Designing a nanobody against a bacterial DUF3846 domain-containing protein

Target sequence: MAETKVKAIVKEPGKEAEIKEVIIKLESLQKIVKGMIEIIPFPDIEGLDIILNEEGKLINLDPNILIPEYNDLAVGPIIVLGFDEDKGDHRSLSEEEIKKVKEYIKKNDAREFKGKIEDFLGVDFHIL

Starting nanobody, numbered sequentially rather than by an antibody scheme: EVQLVESGGGLVQAGGSLRLSCVASGILFDANTLAWYRQPPGNERDWVATIISKGTYYADSVKGRFTVSRDNAKNTLYLQMNSLEPEDTATYYCWDLHREIWGQGTLVTVSS

Predicted complex (target, then binder):
């Protein structure tokens, strides 16, 4: 099967969001998020998903992005990409989507909310 | 070894309903991304619906008629199919992104 590559945003804890070409294959996604993957909808932007480590809180990966809409904390590296509801496949982000995602990430970077992160780690660590 | 087993297929009249089940055989059914696909006779396999940790996606052809859900306590993925049409005739498969495995399929035949 030919490998599908999509333009995505990869955001690691403590680093700036990067635009990268990501191979949509389980092994490739697992290498980026450093473990088994979980996929959740990106909040408030239609047709986007977040891929993150399914067990990240259990293995104590670093805090990355607050997700207030879900009362949740993403830990470890994340990937943001599109979902094509015509084909049921993940797709590249558009330029407009990239802009919106970068804005969200900047607003919700865990480094901006150290006290709030401690609350999550103390109370909600096992929810994820 | 984990296997996915679909069930609930059969013959139904147009306008009827069926509920398909997909059960993981194994110790853990913790997949957070699961999908239903279907293969009409003599055609390619088509995407039907996907469930992820906090959301669902549907193909346009089934929106409003089909509902995907899961029951983690029973390790079961469901597809509730309402207002069935002859065009829904297909073998239905579940798919687990996490393990990259397919089920064996369950045949749905919708008669006019």
């Amino acid at each position: 099967m030919a490998e599908t590559k999509v333009k995505a945003i990869v955001k690691e804890p403590g680093k700036e969001a990067e635009i990268k070409e990501v191979i949509i294959k389980l092994e490739s996604l697992q290498k980026i998020v450093k473990g088994m993957i979980e996929i959740i909808p990106f909040p408030d932007i239609e047709g986007l998903d977040i891929i993150l480590n399914e067990e990240g809180k259990l293995i104590n990966l670093d805090p990355n992005i607050l997700i207030p809409e879900y009362n949740d904390l993403a830990v470890g590296p994340i990937i943001v990409l599109g979902f094509d509801e015509d084909k049921g496949d993940h797709r590249s982000l558009s330029e407009e989507e990239i802009k919106k995602v970068k804005e969200y990430i900047k607003k919700n970077d865990a480094r901006e909310f150290k006290g709030k992160i401690e609350d999550f780690l103390g109370v909600d660590f096992h929810i994820l | 070894e984990v296997q996915l087993v679909e069930s609930g297929g059969g013959l139904v009249q147009a306008g009827g309903s069926l509920r398909l089940s997909c059960v993981a055989s194994g110790i853990l059914f913790d997949a957070n991304t699961l999908a239903w696909y279907r293969q009409p006779p003599g055609n390619e396999r088509d995407w039907v619906a996907t469930i992820i940790s906090k959301g669902t996606y549907y193909a346009d052809s089934v929106k409003g008629r089909f509902t995907v859900s899961r029951d983690n306590a029973k390790n079961t993925l469901y597809l509730q199919m309402n207002s069935l049409e002859p065009e829904d005739t297909a073998t239905y498969y579940c798919w687990d992104l996490h393990r990259e495995i397919w089920g064996q399929g369950t045949l749905v035949t919708v008669s006019s």

All structures and binding outcomes here are computer predictions, not measurements.

1. Say whether L97T raises predicted binding over the starting design. It doesn't; it lowers it sharply. L97, in the binder's CDR3, only grazes the target's hydrophobic L26, I37 and I39, yet with threonine there the complex cannot be modelled reliably. Such light contacts don't explain so large a loss, though leucine may help shape the loop. The starting design stays.

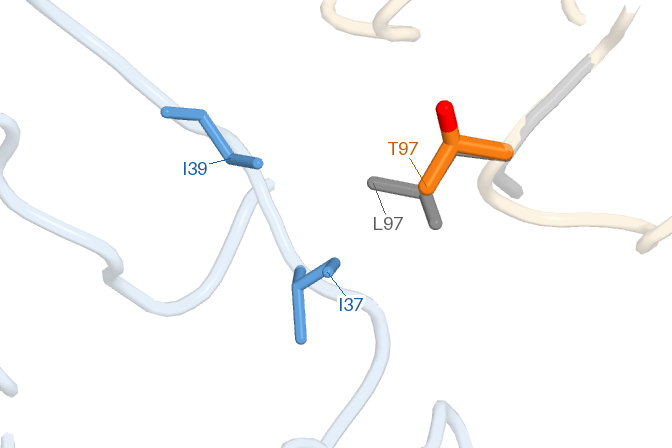
L97T laid onto the earlier design's pose near target I37 and I39, with the old side chain gray, the new one orange and target residues blue. Here and below, any dashes link polar atoms that lie close in one sampled model; a bond that most other predictions lack is treated as absent in the text.

2. True or false: relative to the starting design, A31G is predicted to favor binding. True. In CDR1, A31 has no lasting contact with the target, while G31 brushes the target's I37, E38 and E54. The binder's N32 also loses its hydrogen bond to target E54, so the contacts don't readily account for the gain. Glycine may let the loop settle more comfortably. A31G is carried forward.

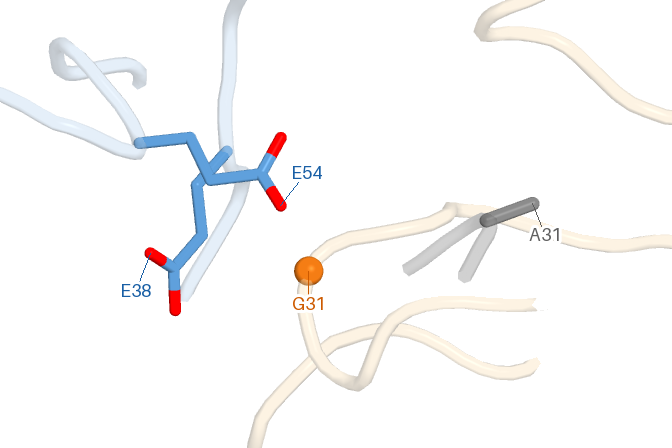
A31G near target E38 and E54, with the old binder laid onto the new pose.

3. By your best estimate, does F29R strengthen, weaken or preserve binding relative to the best design so far? It strengthens it, by this prediction. The binder's F29, in CDR1, makes only glancing contact with E54 in a target loop, whereas R29 forms a salt bridge with it. A long, positive side chain suits a carboxylate better than a phenyl ring does, which probably explains the gain. F29R is kept.

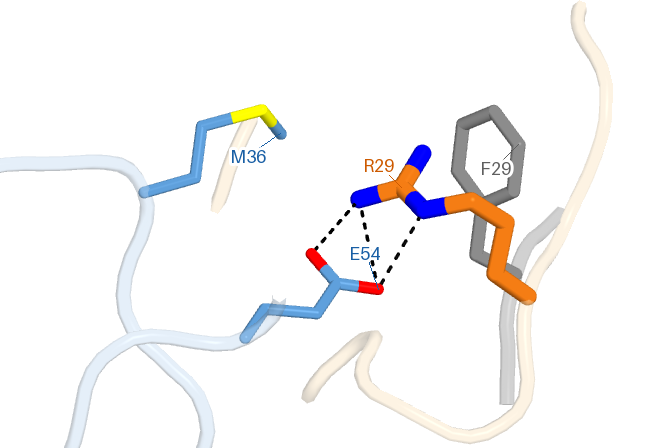
F29R with target M36 and E54.

4. Is the Y57R+A59R variant predicted to strengthen or weaken binding? To strengthen it. In CDR2, Y57 hydrogen-bonds to the target's D49 and rests against D49, F83 and E85. R57 keeps the F83 contact, forms salt bridges with D49 and E85, and hydrogen-bonds to the backbone of target L48. The binder's A59 just reaches target E85, and R59 is similarly distant from E85 and D86. Positive charge plausibly suits this acidic patch, but the gain belongs to the edits as a pair. Both join the best design so far.

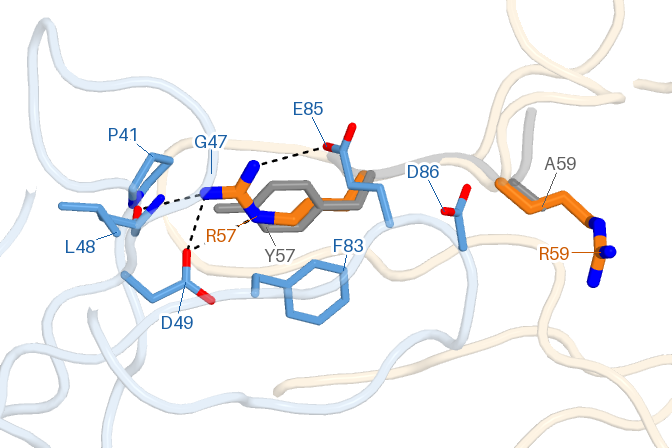
Y57R+A59R among target residues including L48, D49, F83, E85 and D86.

5. What happens to predicted binding if we go with T50L? It gets weaker. The binder's T50, in CDR2, lightly touches F83 on a target strand, and L50 presses against that ring. Added hydrophobic contact would normally help, so it doesn't explain this result. The larger side chain may crowd its neighbours, or threonine may better support the binder's own strand. T50 stays.

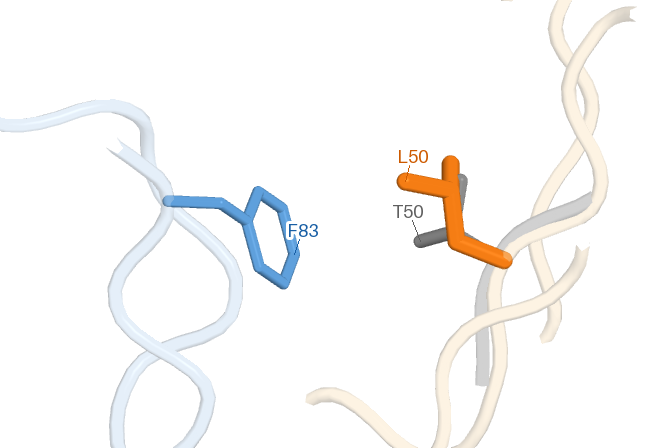
T50L beside target F83.

6. Weaker or stronger: the binder with Y58L? Neither; predicted binding is about the same. Tyrosine and leucine at this CDR2 position both only skim the target's E85, so the aromatic ring and its hydroxyl seem to contribute little to the interface. The best design so far keeps Y58.

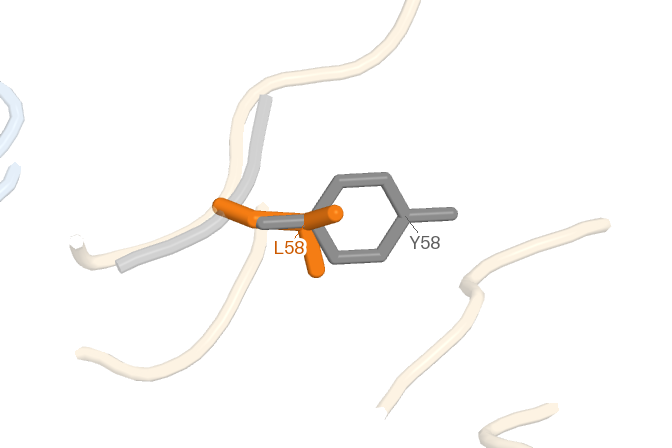
Y58L, with no target residue close enough to be drawn.

7. Say whether K54V raises predicted binding. It doesn't; it lowers it greatly. In the best design so far, K54 of CDR2 lies against the target's I40 and Y70 and forms a salt bridge with D72. V54 still meets I40 and gains a backbone hydrogen bond with target I39, but loses Y70 and D72. The binder's R57 also loses its bonds to target L48 and E85. Valine seems to lack the reach and charge this site favors, and the edit is dropped.

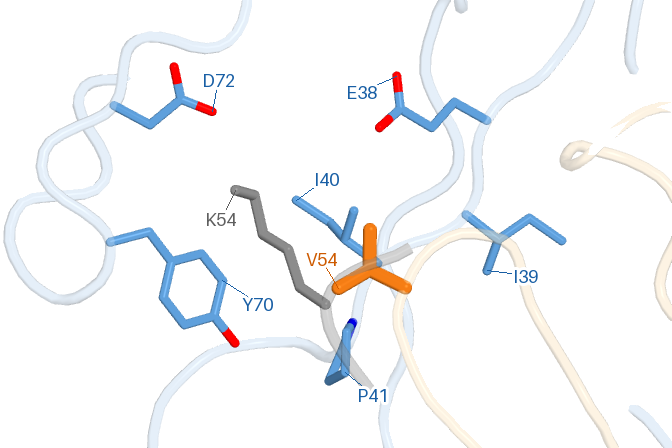
K54V with target residues including I39, I40, Y70 and D72.

8. True or false: relative to the best design so far, R57F is predicted to favor binding. False; it is expected to disfavor it strongly. The variant yields no dependable model of the complex. Phenylalanine could in principle sit against the target's F83, but it cannot replace arginine's salt bridges with D49 and E85 or its hydrogen bond to the L48 backbone. Unlike the original tyrosine, it has no polar tip at all, which is the likely problem. R57 stays.

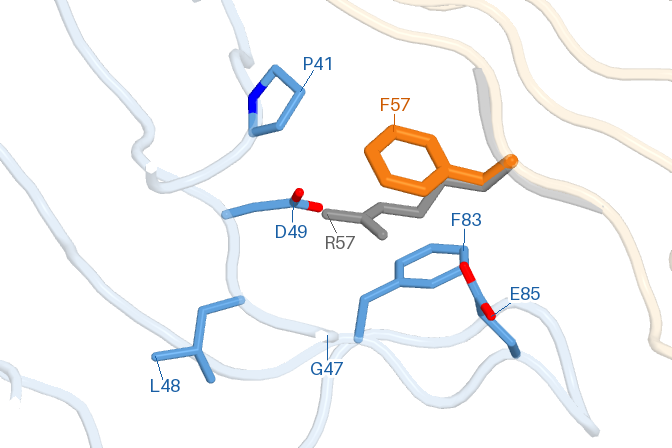
R57F laid onto the earlier design's pose, near target L48, D49, F83 and E85.

9. What is your best estimate: does I52N strengthen, weaken or preserve binding? It weakens it severely, by this prediction. The binder's I52, in CDR2, nestles against I39, I40 and P41, a nonpolar stretch of target strand. With asparagine, the binder's placement becomes uncertain. The amide is similar in size but polar, and probably a poor match for that surface. I52 is retained.

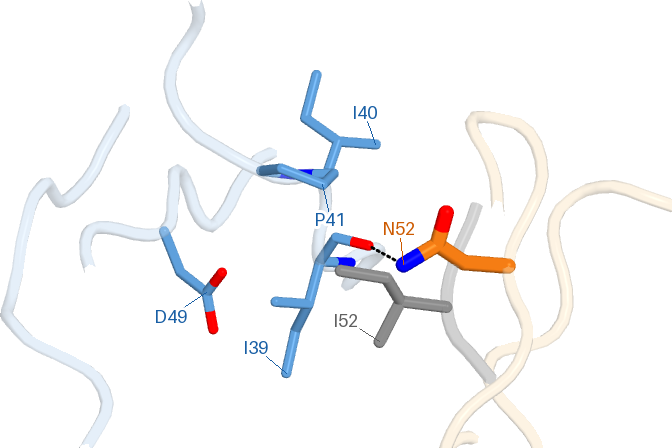
I52N with target I39, I40, P41 and D49.

10. Is the I52H+S53T variant predicted to strengthen or weaken binding? To weaken it, by a wide margin. H52 keeps isoleucine's contact with the target's I39 but loses I40 and P41. Next door in CDR2, S53 touches and hydrogen-bonds to target E38 and makes a backbone-to-backbone hydrogen bond with I39; T53 keeps all but the hydrogen bond to E38. The binder's R59 gains a hydrogen bond to the backbone of target D86. Lost nonpolar contact is a plausible cause, though this trial alone cannot separate the edits. Neither is kept.

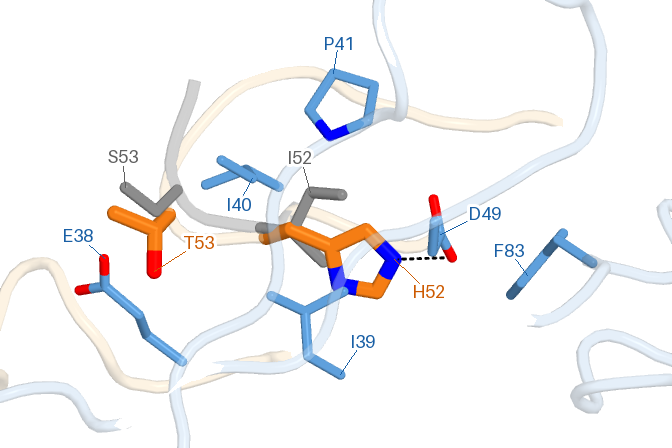
I52H+S53T with target residues including E38, I39, I40 and P41.

11. What happens to predicted binding with S53T alone? Nothing really; it is roughly unchanged. Threonine retains a hydroxyl and preserves serine's interactions with the target's E38 and I39. It adds contact with target I40, while the binder's K54 loses its own. This points to I52H as the main liability in trial 10. With no gain, S53 stays.

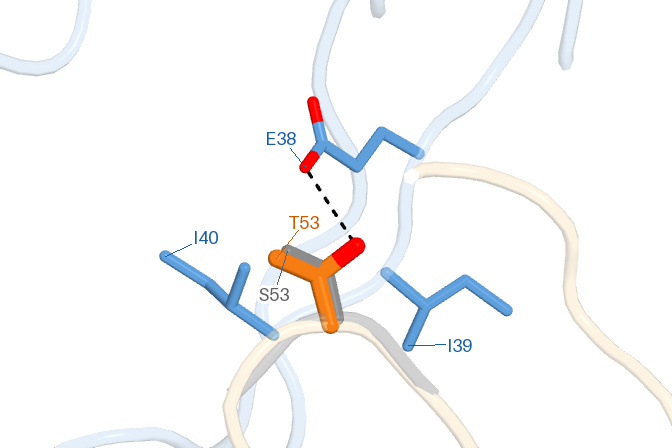
S53T beside target E38, I39 and I40.

12. Weaker or stronger: the binder with K54R? Neither, as modelled. Like lysine, arginine lies against Y70 in a target helix and forms a salt bridge with target D72. It gives up the I40 contact, and the binder's R57 loses its salt bridge with target E85, at no evident net cost. Together with K54V, this suggests that a long, positive side chain is what counts here. K54 remains.

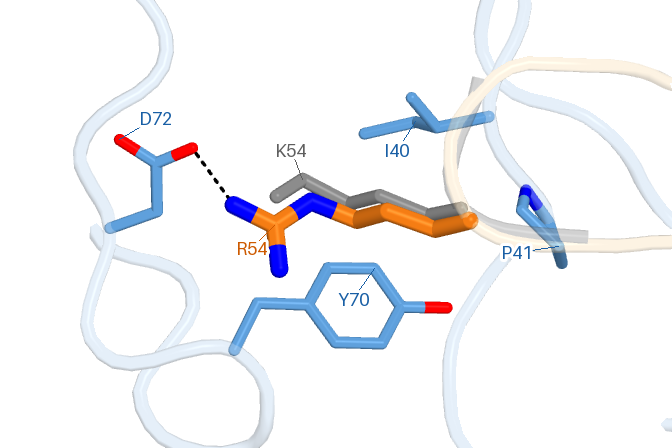
K54R with target I40, P41, Y70 and D72.

13. Say whether I52T+L97Y raises predicted binding. It doesn't; it lowers it. T52 holds on to the target's I40 and P41 but loses I39, which Y97 now contacts more fully than leucine did. The binder's T33 and Y37 gain hydrogen bonds to the backbones of target I39 and G88, respectively, and its H98 meets target M36. Meanwhile, binder W47 loses target K87, and binder S53 loses both its close fit against E38 and its backbone bond to I39. The interface seems to shift unfavorably, but neither edit can be singled out. Both are discarded.

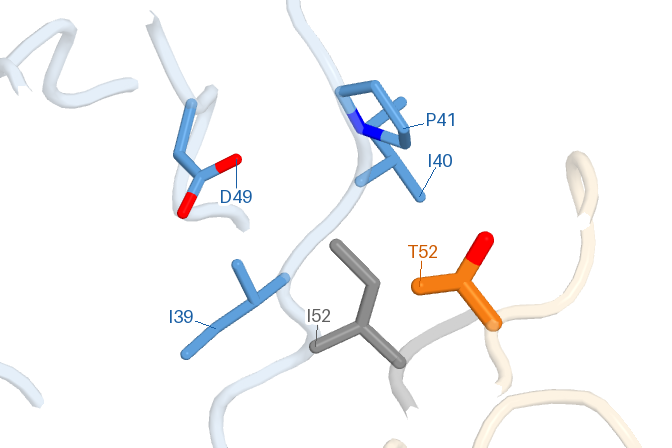
I52T with target I39, I40, P41 and D49.

14. True or false: relative to the best design so far, S53A+L97T is predicted to favor binding. False; it is expected to disfavor it. A53 still touches the target's E38 and keeps the backbone bond with I39, but has no hydroxyl to hydrogen-bond to E38. T97 loses leucine's faint contacts with target L26, I37 and I39. Either edit could contribute. L97T caused a larger drop in trial 1, so its cost may depend on the rest of the binder. The pair is not kept.

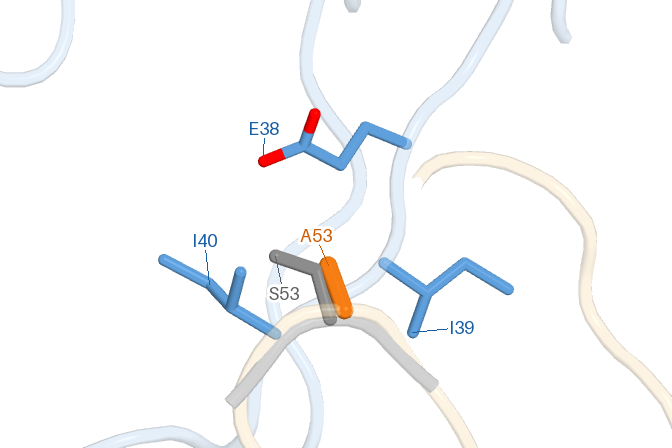
S53A beside target E38, I39 and I40.

15. By your best estimate, does S53I+Y58K strengthen, weaken or preserve binding? It weakens it greatly, by this prediction. I53 rests against the target's E38 and I40 but loses both the hydrogen bond to E38 and the backbone bond to I39. K58, like tyrosine, hardly reaches target E85. The binder's H98 gains contact with target M36, and its K54 loses target I40. The lost hydrogen bonds make S53I the likelier cause, although neither edit is tested alone. The best design so far is unchanged.

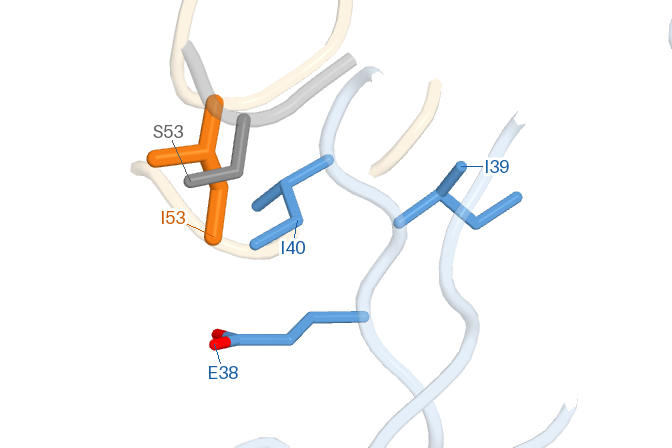
S53I beside target E38, I39 and I40.

16. Is the R57L variant predicted to strengthen or weaken binding? To weaken it drastically. As with phenylalanine, no trustworthy bound arrangement emerges. Leucine offers neither charge for the target's D49 and E85 nor a side-chain donor for the L48 backbone. Aromatic and aliphatic replacements fare alike, suggesting that hydrophobic contact with target F83 is not enough. R57 stays.

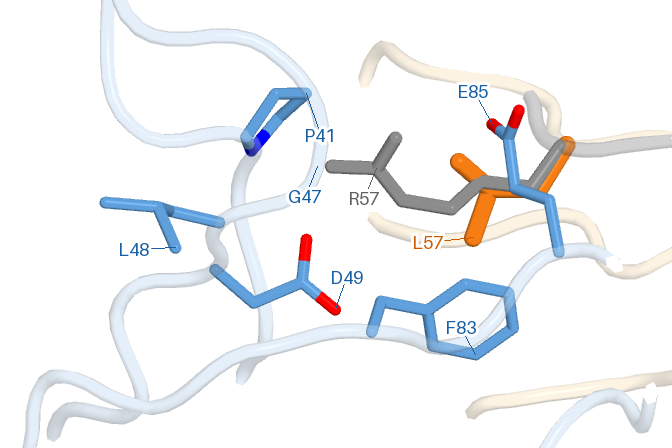
R57L laid onto the earlier design's pose, near target L48, D49, F83 and E85.

17. What happens to predicted binding if we go with I52Y? It gets much weaker. Y52 touches the target's I39 and P41 and reaches D49 with a hydrogen bond, but loses I40. The binder's Y37 gains a hydrogen bond to the backbone of target G88, and its L97 settles against target I39. However, binder S53 loses its backbone bond to I39, and binder K63 its salt bridge with target E85. The large ring probably displaces CDR2, costing more than the new contacts repay. I52 is retained.

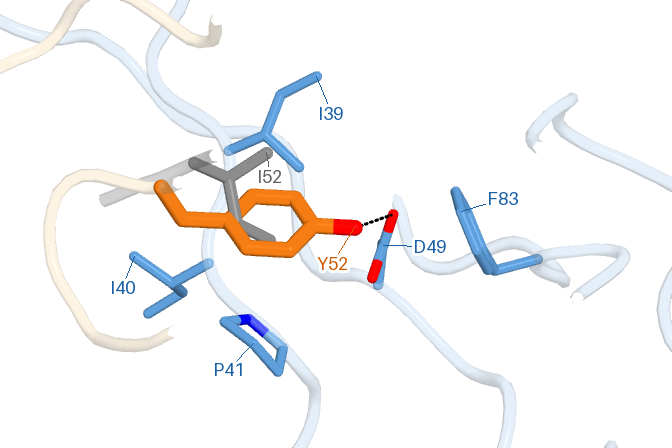
I52Y with target I39, I40, P41, D49 and F83.

The overall best is the design from trial 4, carrying F29R+A31G+Y57R+A59R. It is predicted to bind far better than the start, and its interface is modelled with confidence.

Final sequence: EVQLVESGGGLVQAGGSLRLSCVASGILRDGNTLAWYRQPPGNERDWVATIISKGTRYRDSVKGRFTVSRDNAKNTLYLQMNSLEPEDTATYYCWDLHREIWGQGTLVTVSS

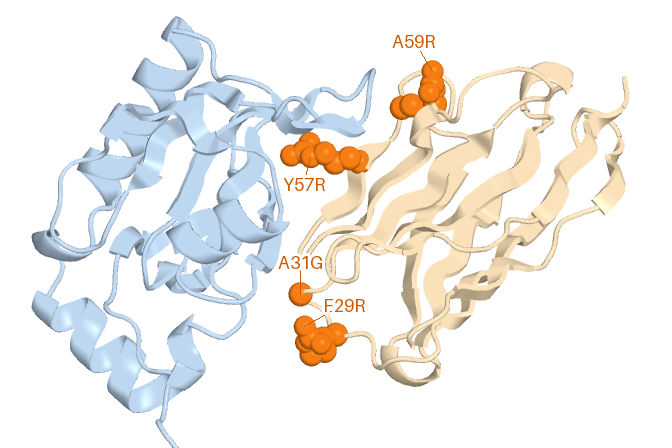
The whole final complex, with the target pale blue, the binder pale orange and the side chains that differ from the start as orange spheres.

The predictions favor a binder that fits closely along the target strand from I37 to P41 and offers positive charge to the surrounding acidic residues. CDR2 carries much of this. Binder position 52 favors isoleucine against target I39, I40 and P41. Position 53 suits serine or threonine, with a hydroxyl for target E38 and a backbone bond to I39. Position 54 suits lysine or arginine, reaching target Y70 and D72, and position 57 favors arginine for target D49, E85 and the L48 backbone.

In CDR1, the predictions favor arginine at 29, paired with target E54, and glycine at 31. Leucine is the safest choice at 97, while 58 accepts leucine as well as tyrosine, and R59 is untested on its own. Also in the modelled interface, though never varied, are binder W47 against target F83, E85, K87 and G88, binder K63 with target E85, and binder T33, H98 and E100 at target I39, I37 and L26, respectively.

The predictions argue against purely hydrophobic side chains at binder positions 54 and 57, polar or bulky ones at 52, leucine at 50, and changes that break the backbone bond between binder S53 and target I39. A new contact is not in itself a sign of stronger predicted binding, since several variants gain contacts and still fare worse.